The target was gluconokinase from lampreys (Petromyzontidae).

Target sequence: MQHCVGQCSGVYRSTIGNTLSEKMNWKFLDADDFHPQCNKDKMQKGISLTDEDRFPWLMSLHSFLRETAGGGDNVILACSALKKAYRGILANGTTDKRETKAETELEVLFVHLHGSAETIGRRLQQRQGHFMSPELLQSQLATLEPPGAGEYFISIDVDRDLNAIATDIIKHLVNIT

Starting minibinder sequence: MPEFELRRERDDDGRDYVVVTFPADNPAHRRALRRAVRDRGFGAEVTPSDGTLEAVLTAPDGIALDDAQVDSLRREFAR

Backbone model:
């Protein structure tokens, strides 16, 4: 069974995630809805979360994904998994890949959405009720550890039409399932 | 045209990696990619383009990419 985890950069995650969810008939979840209230308060004040703030949140998301995969369901999870360690916890429940159990029901694919600063800025401003302030976006870009060697991810250029982006992602997801 | 193309490359730090290009609509190639990642511990960056997928494969930590590993990957994608 497969799950798709949202992008590492966060800028278009809800728009693309909802589009994928509608086209594939998969459930859409926004990882920010799973934060404990203390984290939500910090984010609303523009205060950056620490690794200690994120660890319980990432573990709860991992547990939810495992339970969902055990039931045979697929989900689109929009999540700003900015650091390699966060992606490891989200996908495997641990930062040490060697400790991963043979839990074959859960498969996580990371989608890295990248583009020019102009495109990212324009797309952010088009959203009503913005999910992310410009100041928080800049903090996330400064924190971002782009996926790289040793990681499994699909790399998508967002300087294209949203339907073309969704089509590329869907083709990959369908063909691995 | 070949069903897939596989080549060894070297980065600026002198580390070898593999680039595999194959049609996006062929499930046998995606299964080979999945096995390399899940069963053999390879990292993979997948980039779609015009009906093809390009996968950049990096060997697991502590394992050097040698001729035997490259040949093994080529055999996996040829299955």
């Amino acid at each position: 069974m497969q799950h798709c985890v949202g992008q590492c950069s966060g800028v278009y995650r809800s728009t693309i995630g909802n589009t994928l969810s509608e086209k594939m008939n998969w459930k859409f979840l926004d990882a920010d809805d799973f934060h404990p209230q203390c984290n939500k308060d910090k984010m609303q004040k523009g205060i950056s979360l620490t690794d200690e703030d994120r660890f319980p949140w990432l573990m709860s998301l991992h547990s939810f994904l495992r339970e969902t995969a055990g039931g045979g369901d697929n989900v689109i999870l929009a999540c700003s998994a900015l650091k390699k360690a966060y992606r490891g916890i989200l996908a495997n429940g641990t930062t040490d890949k060697r400790e991963t159990k043979a839990e074959t029901e859960l498969e996580v694919l990371f989608v890295h959405l990248h583009g020019s600063a102009e495109t990212i800025g324009r797309r952010l401003q088009q959203r009503q009720g913005h999910f992310m302030s410009p100041e928080l976006l800049q903090s996330q870009l400064a924190t971002l550890e782009p996926p790289g060697a040793g990681e499994y991810f699909i790399s998508i250029d967002v300087d294209r039409d949203l339907n073309a982006i969704a089509t590329d992602i869907i083709k990959h997801l369908v063909n691995i399932t | 045209m070949p069903e897939f193309e596989l080549r060894r490359e070297r980065d600026d730090d002198g580390r070898d990696y593999v680039v595999v290009t194959f049609p996006a609509d062929n499930p046998a190639h995606r299964r080979a990619l999945r096995r390399a990642v899940r069963d053999r511990g390879f990292g993979a960056e997948v980039t779609p383009s015009d009906g093809t997928l390009e996968a950049v494969l990096t060997a697991p930590d502590g394992i050097a990419l040698d001729d035997a590993q490259v040949d093994s990957l080529r055999r996996e994608f040829a299955r």

All structures and binding effects described here were computed rather than measured.

The first variant swapped G to Y at binder position 41, in a loop, and P to K at position 48, in strand 3. Predicted binding was greatly reduced. G41 had lacked a steady contact, whereas P48 had rested against target I154 and I156. No reliable complex emerged, and neither swap could be singled out. The starting design remained the parent.

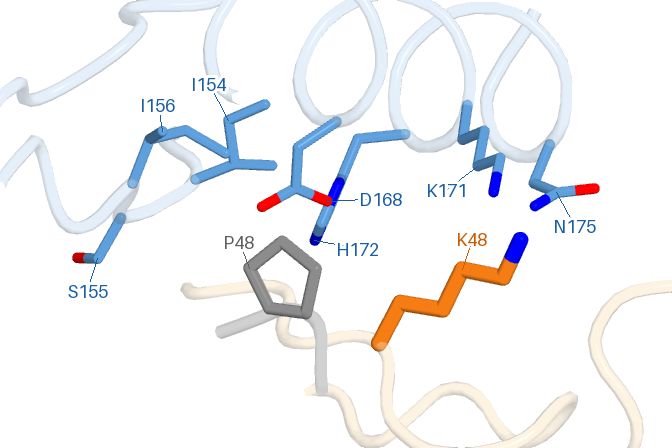
P to K at position 48 near target I154, I156 and H172, with the old side chain gray, the new one orange and target residues blue. Here and below, any dashes link polar atoms that lie close in one sampled model; a bond that most other predictions lack is treated as absent in the text.

Swapping A to Q at loop position 24 left predicted binding essentially unchanged. Alanine had only grazed target N175, and glutamine found no lasting partner. The binder shifted, bringing its L33 and R34 against target Y152 but breaking the salt bridge from its R38 to target E107. The swap was not kept.

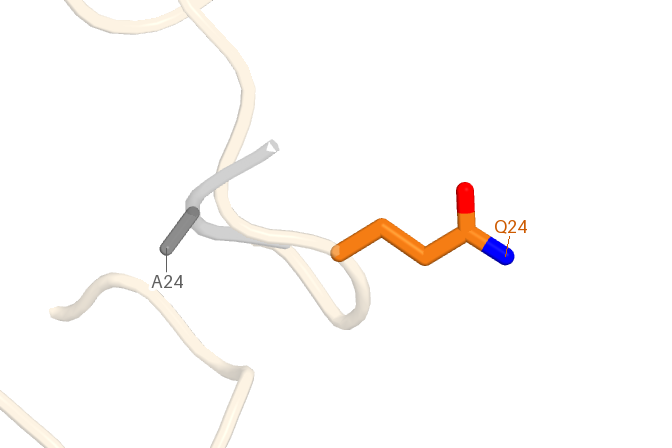
A to Q at position 24, with the old binder overlaid on the new pose and no target residue close enough to draw.

Two strand 3 swaps, E to F at position 45 and V to F at position 46, were predicted to weaken binding severely. E45 had lain against target F153 and S155, while V46 had formed backbone hydrogen bonds with both and touched target I154 and H172. Two aromatic rings may have crowded this strand pairing, though the variant's placement was uncertain.

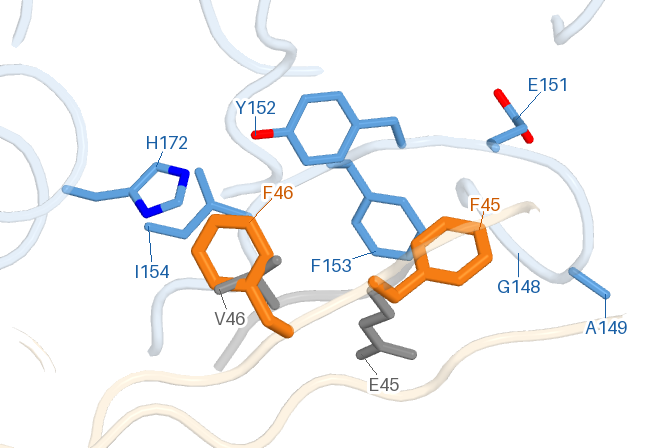
E to F at position 45 and V to F at position 46, overlaid on the parent's pose near target Y152, F153, I154 and H172.

On its own, V to S at position 46 was predicted to destabilize the complex greatly. No dependable binding mode remained. Serine can make the same backbone bonds as valine, so the likely loss was nonpolar contact with target I154 and H172.

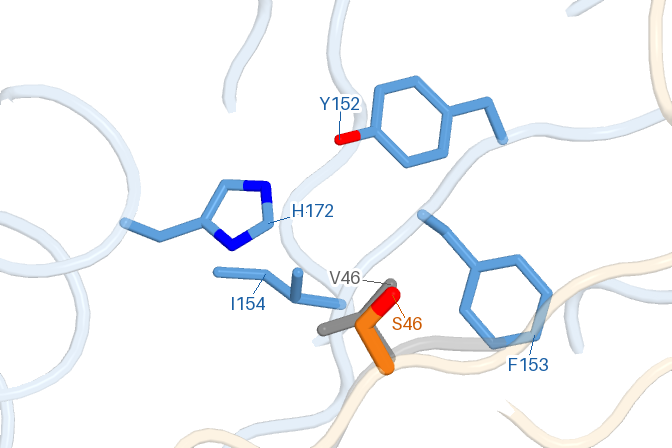
V to S at position 46 beside target Y152, F153, I154 and H172.

Together, P to R at position 27 in helix 1 and T to I at position 58 in strand 4 were predicted to improve binding. R27 merely brushed target M1. T58 had touched target A149 and hydrogen-bonded to the G150 backbone; in a shifted pose, I58 met target G148 and F153. A larger nonpolar group against that ring plausibly helped, although neither swap was isolated. This variant became the parent.

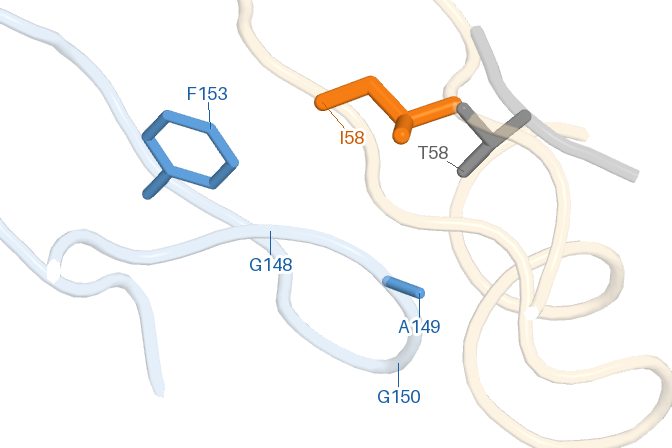
T to I at position 58 beside target G148, A149, G150 and F153.

With T to N at position 47 in strand 3 and I to G at position 58, predicted binding was sharply reduced. T47 had scarcely reached target H172, while I58 had covered target G148 and F153. Removing the isoleucine side chain seemed the likelier cause, but the swaps came together and gave no trustworthy pose.

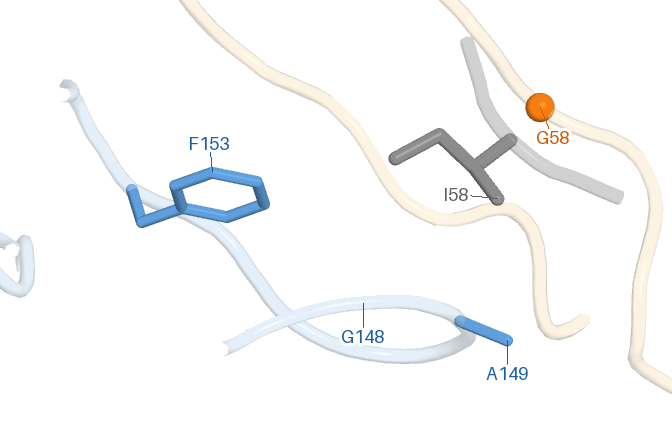
I to G at position 58 near target G148, A149 and F153.

A swap of V to A at position 18, in strand 2, was predicted to strengthen binding. Neither residue steadily touched the target, so the contacts did not explain the gain. A18 was carried forward.

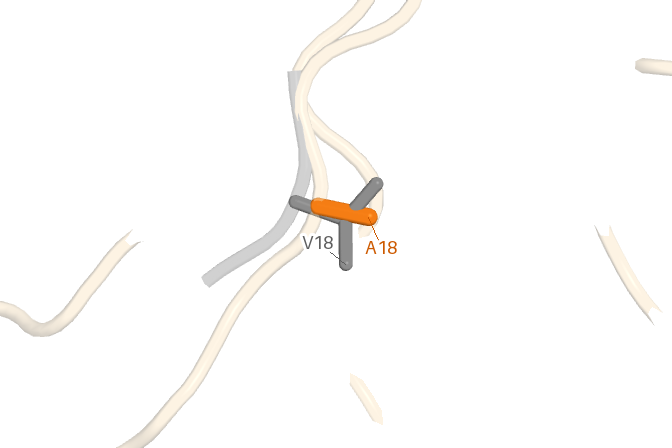
V to A at position 18, with no target residue close enough to draw.

Combining F to V at position 42 with E to M at position 45, both in strand 3, was predicted to impair binding. V42 retained the backbone hydrogen bond to target G150. M45 lay against target F153 and S155 but lacked the glutamate's hydrogen bond to S155. Either the lost ring or a poorer fit of methionine could have been responsible.

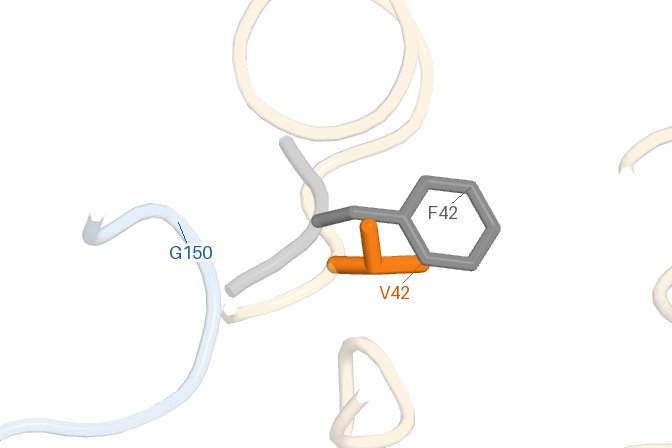
F to V at position 42 beside target G150.

Changing V to P at position 46 improved predicted binding. In the parent, valine had touched target Y152 and I176 and made a backbone hydrogen bond with target F153. Proline, which has no backbone NH, gave up that bond but kept both contacts and added target I154, so its compact nonpolar ring may have more than compensated. Binder L53 also reached target I176, and binder D61 formed a salt bridge with target K84. P46 joined the parent.

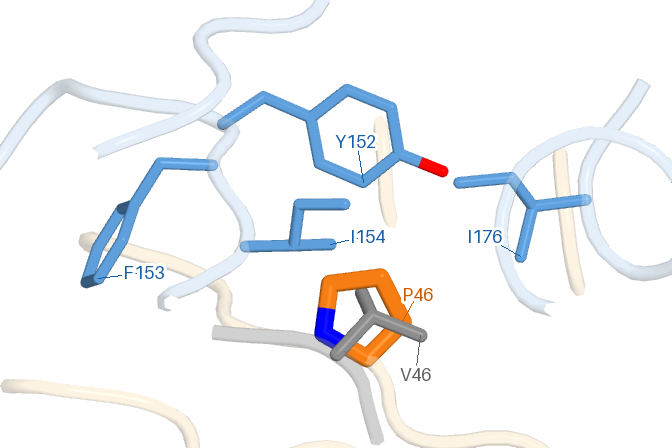
V to P at position 46 among target Y152, F153, I154 and I176.

The swap of F to Y at position 42 was predicted to be harmless, with no clear benefit. Both residues bonded to target G150 through the backbone, which an added hydroxyl need not disturb. Binder R38 came against the like-charged target R98. The parent was retained.

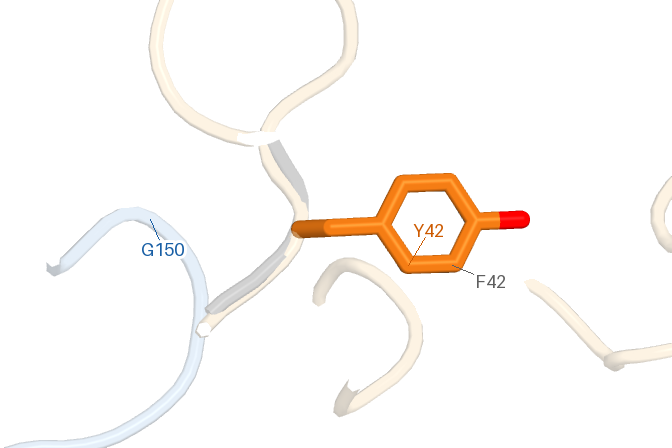
F to Y at position 42 beside target G150.

A variant carrying F to L at position 42 and P to M at position 48 was predicted to be very harmful. The parent's F42 had bonded to the target G150 backbone, and its P48 had nestled against target K171, H172 and N175. Losing proline's rigidity may have loosened the strand, but the variant could not be placed reliably and leucine may have contributed.

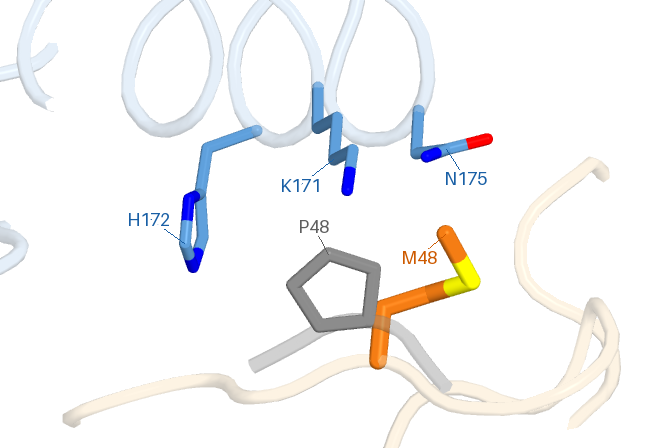
P to M at position 48 near target K171, H172 and N175.

After a swap of A to P at loop position 59, predicted binding was about the same. Both residues only skimmed target A149, suggesting a peripheral site. Alanine stayed.

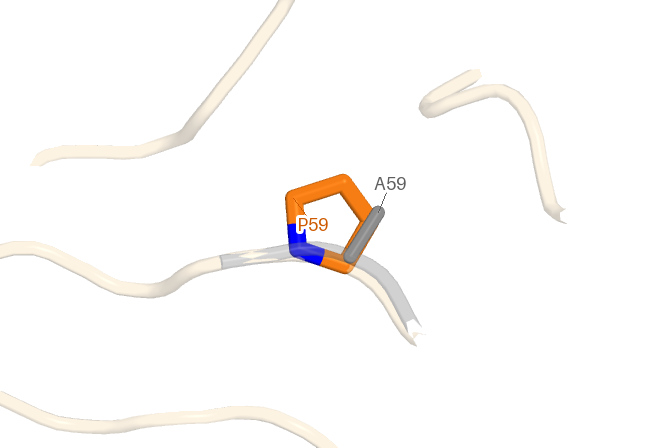
A to P at position 59, with no target residue close enough to draw.

Changing A to S at position 44, in strand 3, was predicted to impair binding severely. Alanine had paired its backbone with target E151 and F153 and set its methyl against target Y152. Serine yielded no convincing complex, perhaps because its hydroxyl would be buried there without a partner.

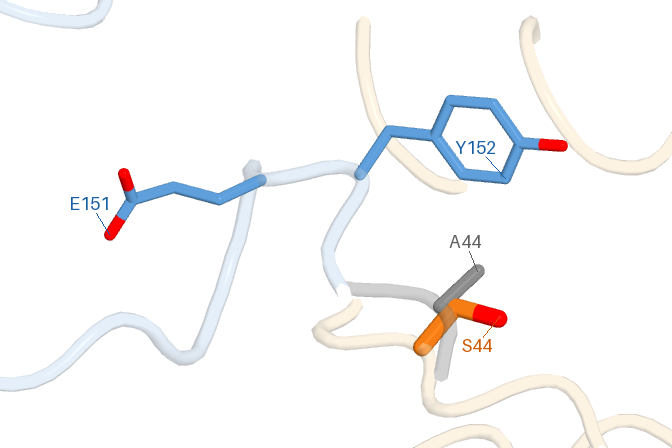
A to S at position 44 beside target E151 and Y152.

Pairing V to S at position 37 in helix 1 with A to P at position 59 left predicted binding effectively unchanged. Valine's contacts with target G150, E151 and Y152 became marginal with serine, and P59 again skimmed target A149. The valine packing therefore appeared dispensable. Neither swap was adopted.

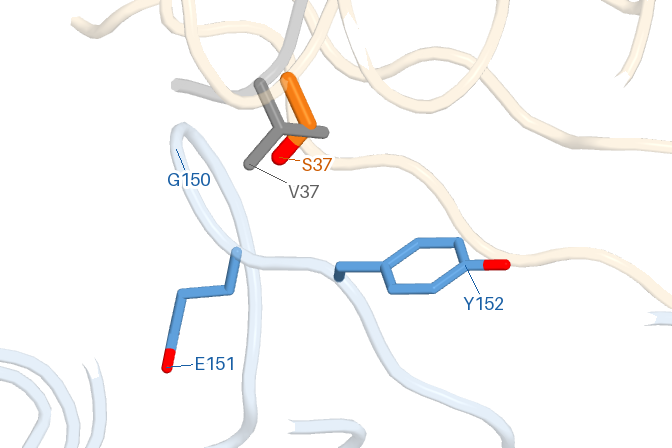
V to S at position 37 near target G150, E151 and Y152.

Swapping H to N at position 29 in helix 1 and E to S at position 45 was predicted to stabilize the complex. Position 29 had no steady target contact before or after. S45 stayed against target F153 and hydrogen-bonded to its backbone, replacing the glutamate's bond to target S155. Binder R30 gained a hydrogen bond to target H172 and binder R31 a salt bridge to target E107, while some packing against target N175 and I176 was lost. A short hydroxyl side chain may have suited the paired strands, though neither swap was tested alone. Both were kept.

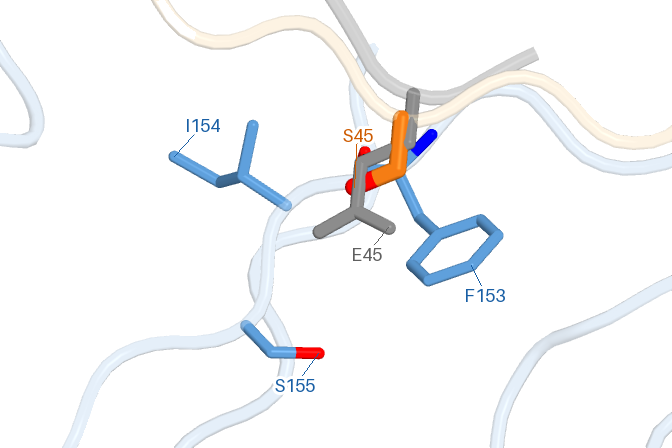
E to S at position 45 beside target F153, I154 and S155.

With R to E at position 30 in helix 1 and P to R at position 48, predicted binding was greatly reduced. E30 preserved a hydrogen bond to target Y152 but lost arginine's hold on target H172 and N175, probably for lack of reach. R48 touched those two residues but gave up proline's contact with target K171, whose charge might have repelled it. The salt bridge from binder R31 to target E107 also disappeared. Either swap could have driven the decline.

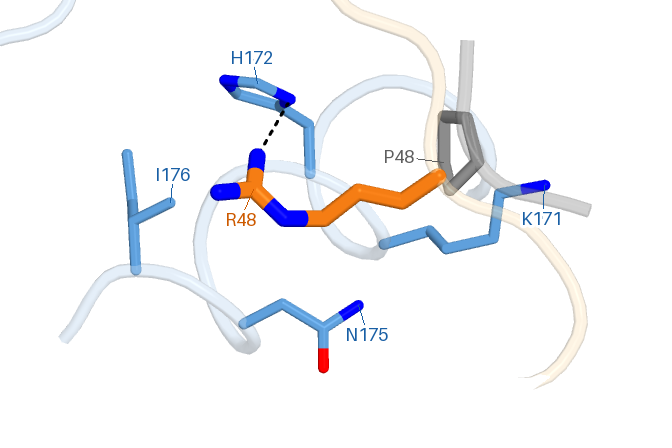
P to R at position 48 near target K171, H172, N175 and I176.

A swap of A to M at position 44 was predicted to weaken binding drastically. Alanine had hydrogen-bonded to the backbones of target E151 and F153, whereas methionine gave no credible pose. Taken with the serine result, this suggested a tight site that accepted neither bulk nor polarity.

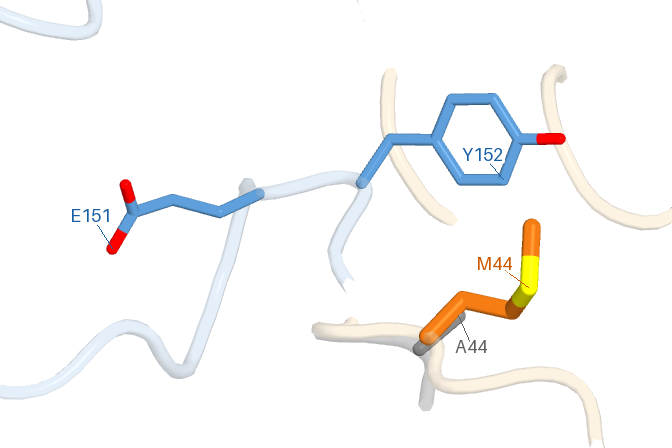
A to M at position 44 beside target E151 and Y152.

The best design overall carried A18, R27, N29, S45, P46 and I58, and its predicted binding was greatly improved over the start, with a confidently modelled interface.

Final sequence: MPEFELRRERDDDGRDYAVVTFPADNRANRRALRRAVRDRGFGASPTPSDGTLEAVLIAPDGIALDDAQVDSLRREFAR

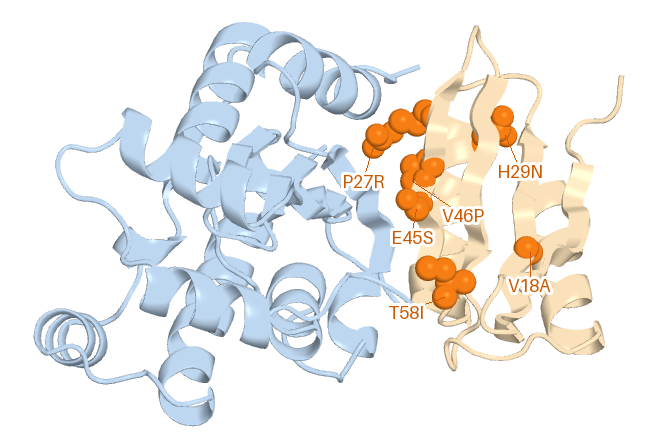
The final complex, with the target pale blue, the binder pale orange and side chains that differ from the start as orange spheres.

The predictions favored a binder whose residues 41 to 45 hydrogen-bonded along the target backbone from G150 to F153. They preferred a small alanine at binder position 44 and a compact nonpolar residue at 46, best of all proline, against target Y152, I154 and H172. Combined swaps supported, less directly, a short polar serine at 45, proline at 48 against target K171 and H172, and a nonpolar isoleucine at 58 over target F153. In the final model, helix 1 added L33, R34 and V37 around target Y152, R30 reaching target H172 and N175, and R31 and R38 pairing with the acidic target E107 and E105. Alanine at binder position 18 was favored without any steady contact. The predictions argued against serine at 44 or 46 and bulk at 44 and, from paired swaps only, against large hydrophobic residues at 45 and 46, glycine at 58, charge reversal at 30 and replacing proline at 48.